Mutating a helical minibinder against a bacterial acylphosphatase

The binder covered a patch of bacterial acylphosphatase where two loops lie beside a helix. The loops presented a phenylalanine, a leucine, a pair of prolines and some exposed backbone, while the helix carried several glutamates.

The target sequence: MKQVRVTISGAVQGVFFRAFAQEEAEKLRITGWARNEPSGDVTVVAQGGEAFLKKYIKKLEQGPPLSRVDFVSVTWETPTTETFDHFEVVRE

The starting binder, 85 residues long: RRRRRRRSPRRLLEEDEDDLSAYAKYRMMKALEEAAKSKKGLSDSETIILRILIAIAKTTDDQRVKRQVIRAMYELYVRLRRRQQ

Structure prediction before any mutation:
Amino acid sequence: MKQVRVTISGAVQGVFFRAFAQEEAEKLRITGWARNEPSGDVTVVAQGGEAFLKKYIKKLEQGPPLSRVDFVSVTWETPTTETFDHFEVVRE
Amino acid sequence: RRRRRRRSPRRLLEEDEDDLSAYAKYRMMKALEEAAKSKKGLSDSETIILRILIAIAKTTDDQRVKRQVIRAMYELYVRLRRRQQ
């Protein structure tokens, strides 16, 4: 079990990025959450198998159809005692 | 008479009820993109229009413009769905 924090920058809000992130996570058995940031970025925290997380990060770099992803920052985090049982879209 | 009123997180959740349909709109966009790639279900002119709409959404931070793009894509989606029936 690995965890990654991903910050996605670009034209990524108002384009259903969080719904895309949730759908792709569910396909790869990844749990966690996605949140819009006041900066205009999207933050994703994801837990799952390392190989699946690497595939997931590639999907986030692509983004949904209306997005333009300019930059993706990936931080691999030390496994925590907190585990997620599903992938949640965090609403504002 | 209810008295809650203002600054309720519930007002944001009510507006998020339209966001509960956000997944359907995301699925609509995927269906349109797939139809354009396969050249099945959309005309050549509709495919060009879709590509222009996508380019506009990718290049703007104006959420009003993005909403207008999404509305126009919905019109294309209605045409696509009628042809697939």
């Amino acid at each position: 079990m690995k965890q990654v924090r991903v910050t996605i920058s670009g034209a990524v809000q108002g384009v259903f990025f969080r719904a895309f992130a949730q759908e792709e996570a569910e396909k790869l058995r990844i749990t966690g959450w996605a949140r819009n940031e006041p900066s205009g970025d999207v933050t994703v925290v994801a837990q799952g198998g390392e190989a699946f997380l690497k595939k997931y990060i590639k999907k986030l770099e692509q983004g949904p159809p209306l997005s333009r992803v300019d930059f993706v920052s990936v931080t691999w985090e030390t496994p925590t005692t907190e585990t997620f049982d599903h992938f949640e879209v965090v609403r504002e | 008479r209810r008295r809650r009123r203002r600054r309720s997180p519930r007002r944001l959740l009510e507006e998020d009820e339209d966001d509960l349909s956000a997944y359907a709109k995301y699925r609509m966009m995927k269906a349109l993109e797939e139809a354009a790639k396969s050249k099945k279900g959309l005309s050549d002119s509709e495919t060009i229009i879709l590509r222009i709409l996508i380019a506009i959404a990718k290049t703007t931070d104006d959420q009003r413009v993005k909403r207008q793009v999404i509305r126009a894509m919905y019109e294309l989606y209605v045409r696509l769905r009628r042809r697939q029936q």

All structures here were computed, and every effect described rests on a prediction of the interface rather than a measurement. In the starting model, the binder's first helix lay across target F16, the target helix around E23, and P64 and P65. Its second helix met target L66 through R68, and its third reached Q13 through F16 as well as L66. Each candidate was made from the best design so far, the incumbent, and judged against it.

When I70L was introduced into the starting design, predicted binding declined sharply. I70, on the binder's third helix, had packed against target F16 and L66, and the leucine candidate could not be placed on the target with confidence. Leucine is just as large and hydrophobic but branches farther from the backbone, so shape seemed to matter here.

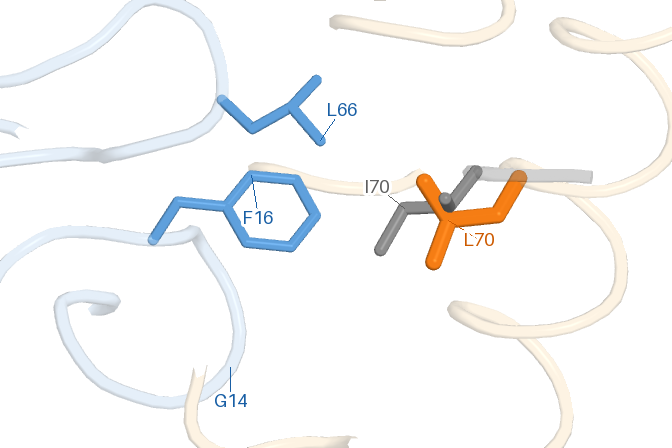
I70L beside target G14, F16 and L66, with the old side chain in gray, the new one in orange and target residues in blue. Here and below, any dashes link polar atoms that lie close in one sampled model; a bond that most other predictions lack is treated as absent in the text.

Consider M29Q, in the first helix. The expected affinity was greatly lowered, and no reliable complex emerged. M29 had rested against the same pair, target F16 and L66. Glutamine has a similar reach, but its amide would presumably be costly to bury against nonpolar side chains.

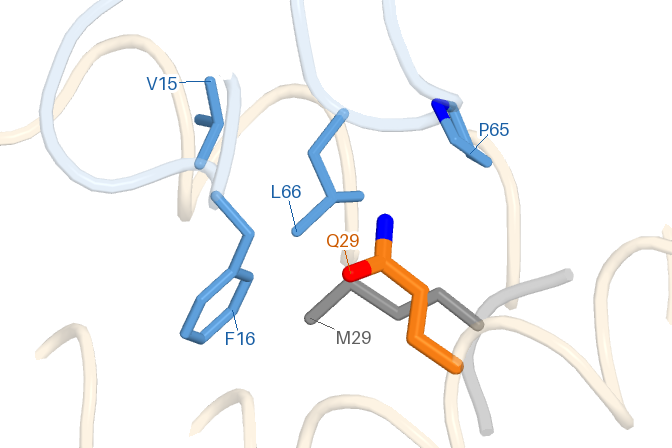
M29Q, laid onto the earlier design's pose, with target V15, F16, P65 and L66.

For the K66A candidate, modelled binding deteriorated badly. Binder K66, in the third helix, had hydrogen bonded to the backbone of target Q13 and lain along G14 and V15. With alanine the binding mode became uncertain, plausibly because a methyl group can supply neither the hydrogen bond nor the long aliphatic stem.

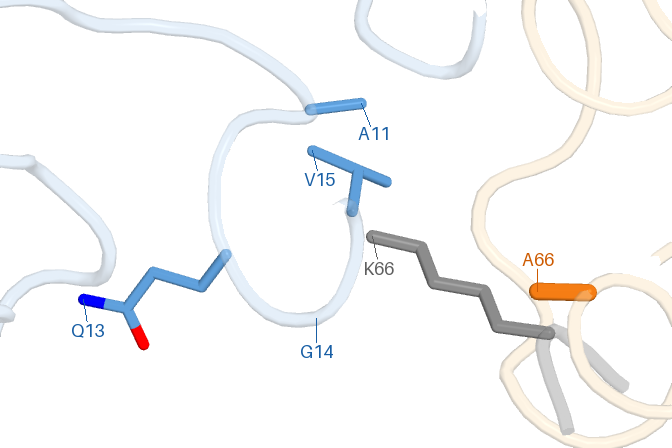
K66A with target A11, Q13, G14 and V15.

When M29W was introduced, predicted binding fell steeply, again without a trustworthy pose. Taken with the glutamine result, this suggested that the space beside target F16 and L66 needed something nonpolar but could not accommodate a rigid indole.

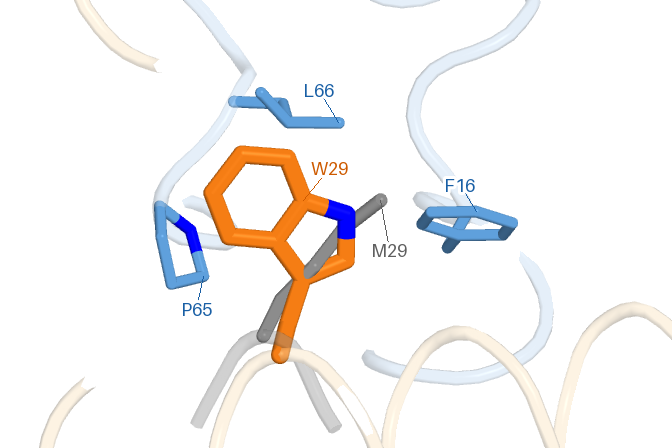
M29W with target F16, P65 and L66.

Consider I70W. The computed affinity was far lower, and the model could not settle on a docked arrangement. Both a rearranged side chain and a larger one had now fared poorly, consistent with a close fit of isoleucine against target F16 and L66.

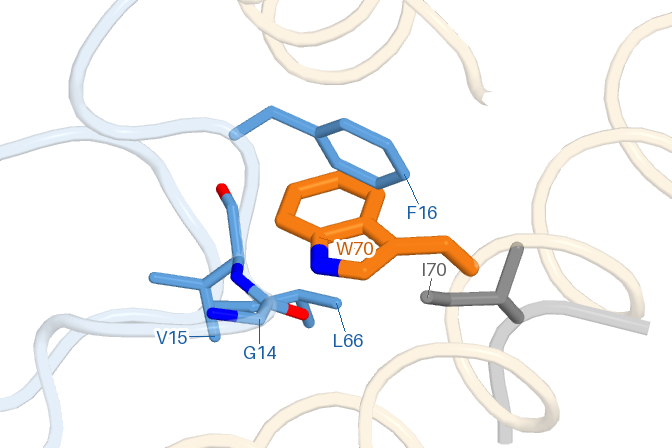
I70W, laid onto the earlier design's pose, with target G14, V15, F16 and L66.

For the K30L candidate, predicted binding improved, and it became the incumbent. K30, in the first helix, had formed a salt bridge with target E23 but also sat close to the positive charge of target K27. Leucine only grazed E23 and P65. Relief from that repulsion, with a little nonpolar contact, may have outweighed the lost salt bridge.

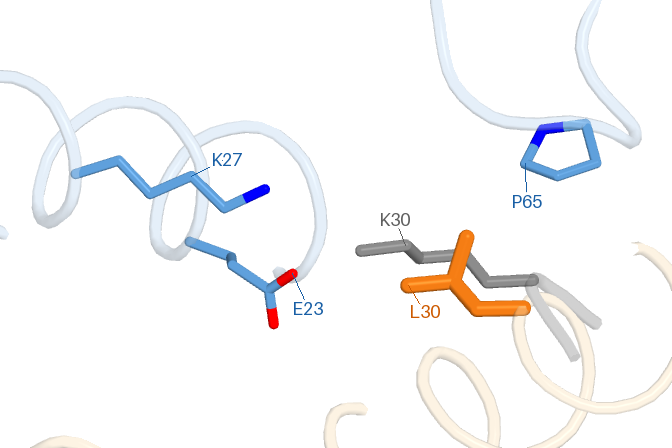
K30L with target E23, K27 and P65.

When Y23R was introduced into the new incumbent, modelled binding improved greatly, and this mutation too was carried forward. The first-helix tyrosine had hydrogen bonded to target E23. Arginine lay along target A19, Q22 and E23, hydrogen bonded to Q22, and formed salt bridges with E23 and E26. A long cationic side chain appeared well matched to this acidic helix face.

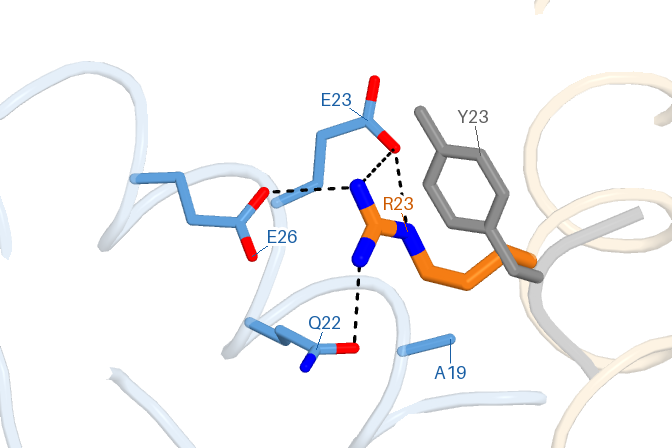
Y23R with target A19, Q22, E23 and E26.

Consider A57D, in the second helix. The expected affinity dropped a long way, and the candidate had no dependable pose. A57 had packed directly on target L66, so aspartate likely forced a larger, charged group into a snug hydrophobic contact.

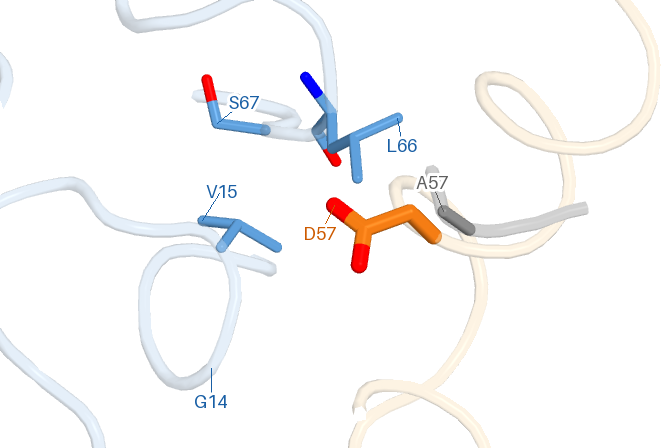
A57D, laid onto the earlier design's pose, with target G14, V15, L66 and S67.

For the R27Y candidate, predicted binding deteriorated severely. R27, one helical turn from binder R23, had lain against target E23 and formed a salt bridge with it. Tyrosine cannot pair charges that way, which may be why the complex was no longer modelled with confidence.

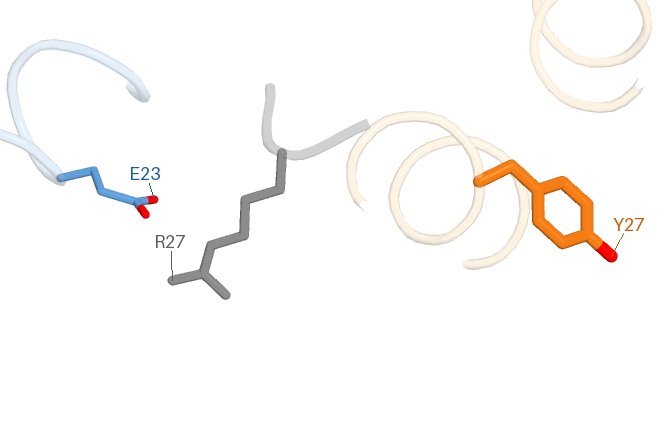
R27Y, laid onto the earlier design's pose, with target E23.

When R23E was introduced, computed binding declined heavily. The arginine's hydrogen bond to target Q22 and its salt bridges to E23 and E26 disappeared, leaving the glutamate just brushing A19. With arginine ahead of both tyrosine and glutamate, charge complementarity was the simplest reading of this position.

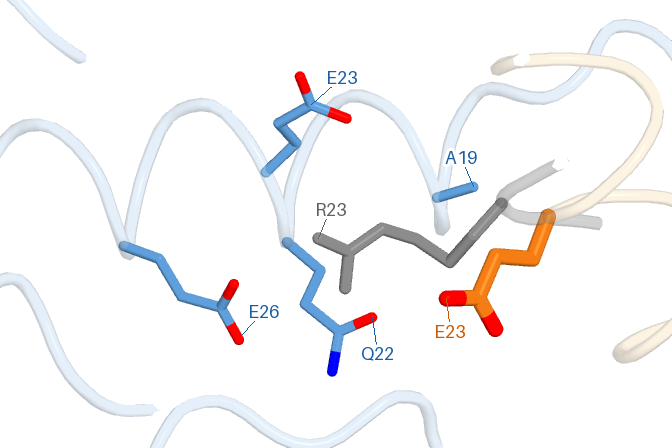
R23E with target A19, Q22, E23 and E26.

Consider M29I together with K58R. The predicted affinity was raised, and this candidate took over as the incumbent. I29 kept methionine's contacts with target F16 and L66 and also touched P65. In the second helix, R58 retained lysine's packing on target L66 and its backbone hydrogen bond to R68, gave up the contact with S67, and added a hydrogen bond to the backbone of P65. Either mutation could have contributed, and the gain could not be divided between them.

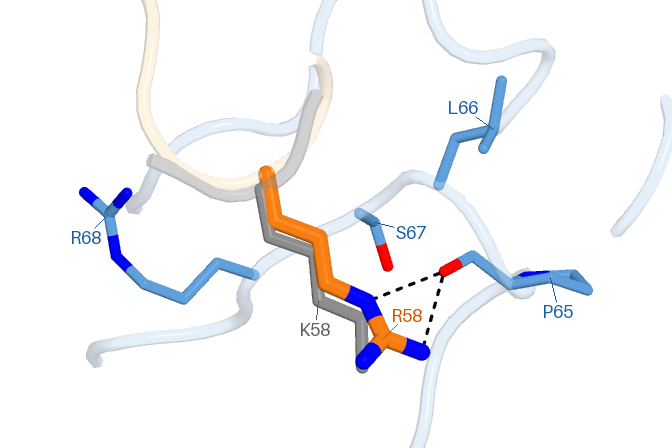
K58R with target P65, L66, S67 and R68.

For the candidate combining I29M and R58M, modelled binding deteriorated markedly. The restored M29 touched target F16, P65 and L66, just as isoleucine had. M58 still packed on L66, but the hydrogen bonds to P65 and R68 were gone. Because methionine at 29 had been tolerated in earlier incumbents, suspicion fell mainly on position 58, although its mutation was never made alone.

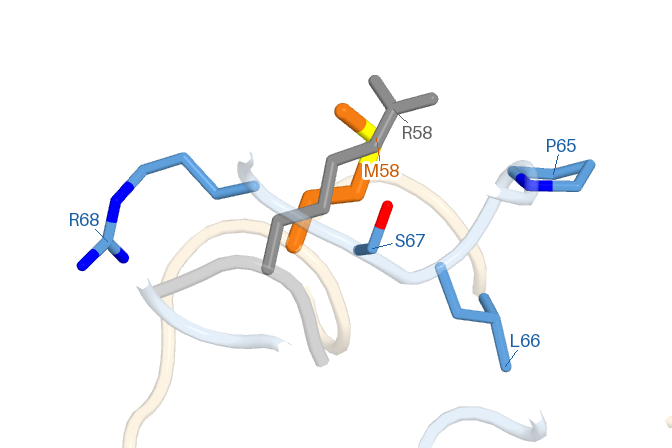
R58M with target P65, L66, S67 and R68.

When A22G and Y26W were introduced together into the first helix, predicted binding declined steeply. Position 22 only skimmed target F16 and A19, whether alanine or glycine. Binder Y26 had nestled among target A19, F20, E23 and P64, whereas tryptophan kept F20 and E23 but traded the others for F16. Binder R23 also lost its packing on A19 and its salt bridge to E23. The bulkier ring may have displaced its neighbor, or glycine may have loosened the helix; the two effects were not separable.

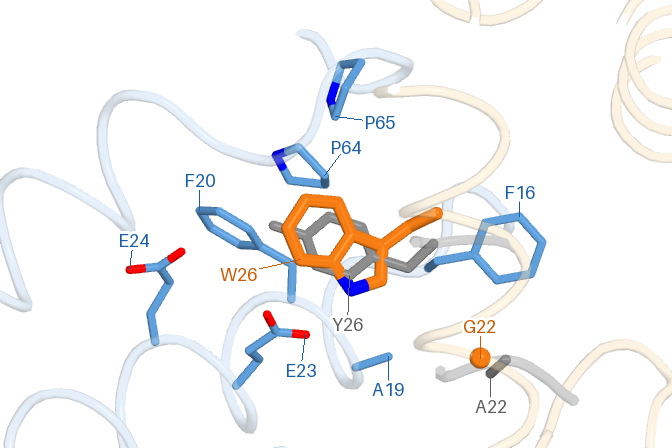
Y26W and A22G with target F16, A19, F20, E23, E24, P64 and P65.

Consider E46D, in the second helix. The expected affinity was essentially neither raised nor lowered, and the incumbent stood. Neither side chain made a persistent contact with the target, so little change was unsurprising.

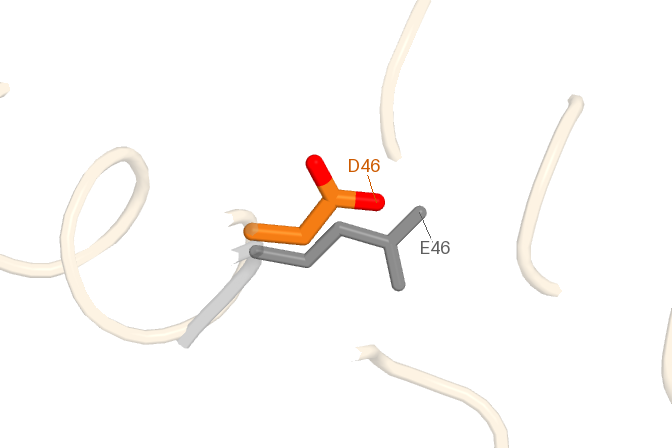
E46D, with no target residue close enough to be drawn.

For the Q63H candidate, predicted binding stayed about the same, and the mutation was not kept. Q63, in the third helix, had made only glancing contact with target Q13 and G14. Histidine packed against Q13, but this apparently peripheral contact brought no clear advantage.

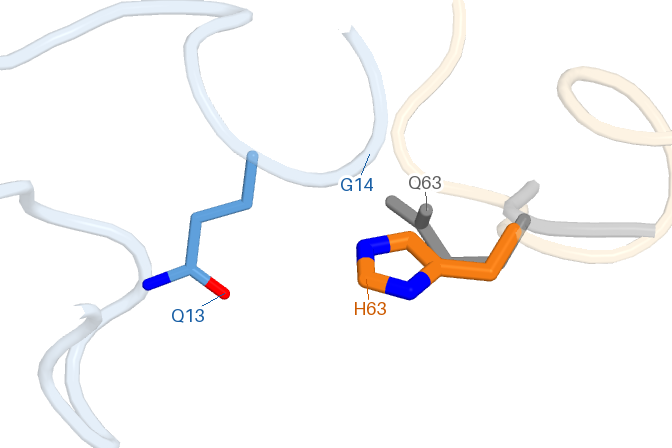
Q63H with target Q13 and G14.

When E33G was introduced, computed binding held roughly steady, leaving the incumbent in place. E33, in the first helix, had rested on target P65, and glycine had no lasting contact. That packing seemed dispensable, perhaps because binder I29 and L30 also covered the proline.

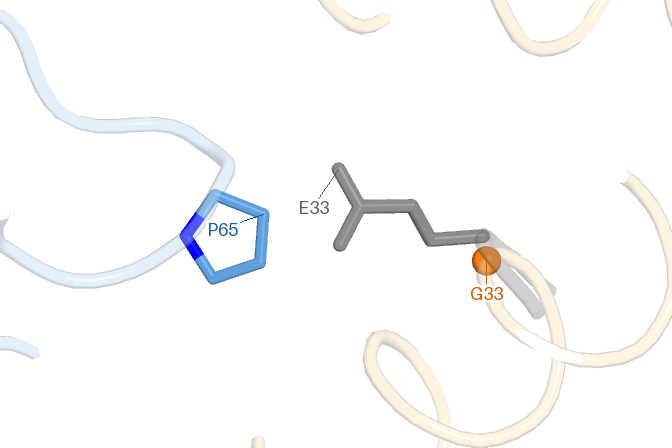
E33G with target P65.

Consider L30E. The predicted affinity was lowered. In the incumbent, L30 packed on target P65; glutamate gave this up and came close to the like charge of target E24. A new contact between binder R58 and target S67 did not make up the difference. Lysine and glutamate had each met a like charge here, which would explain why neutral leucine did better than both.

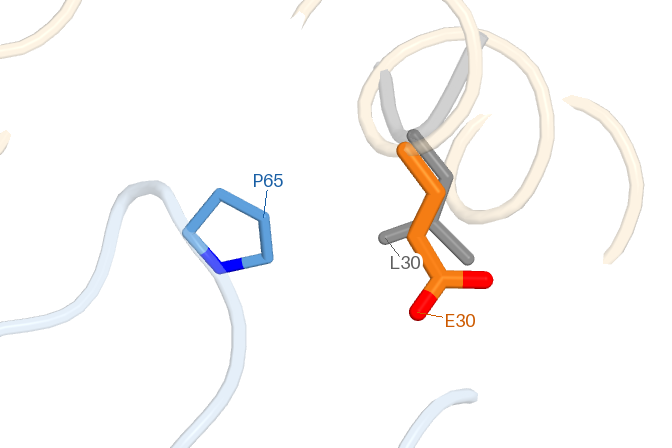
L30E with target P65.

The best design overall therefore carried Y23R, M29I, K30L and K58R. It had a confidently modelled interface and was predicted to bind far better than the starting design.

Its sequence: RRRRRRRSPRRLLEEDEDDLSARAKYRMILALEEAAKSKKGLSDSETIILRILIAIARTTDDQRVKRQVIRAMYELYVRLRRRQQ

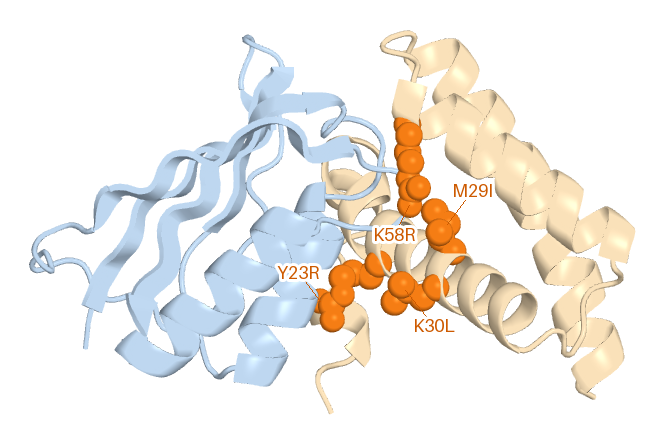
The whole final complex, with the target in pale blue, the binder in pale orange and the side chains that differ from the start as orange spheres.

Taken together, the predictions favored a closely fitted hydrophobic core over target F16 and L66: isoleucine at binder position 70, isoleucine or methionine at 29, and a small alanine at 57, with binder I54 and M73 also touching L66 but untested. They favored arginines at binder positions 23 and 27 facing the acidic target helix, and neutral leucine at 30 beside target P65. Along the loops they favored long, basic hydrogen bond donors, lysine at binder position 66 for the backbone of target Q13 and arginine or lysine at 58 near target P65 through R68. Tyrosine at binder position 26 looked worth preserving, though the evidence came from a double mutation, while positions 33, 46 and 63 tolerated the changes tried. The things to avoid, by these predictions, were bulky, polar or reshaped side chains in the core (even leucine at 70), charge at 30, and loss of the basic residues that met the target's glutamates and loop backbone.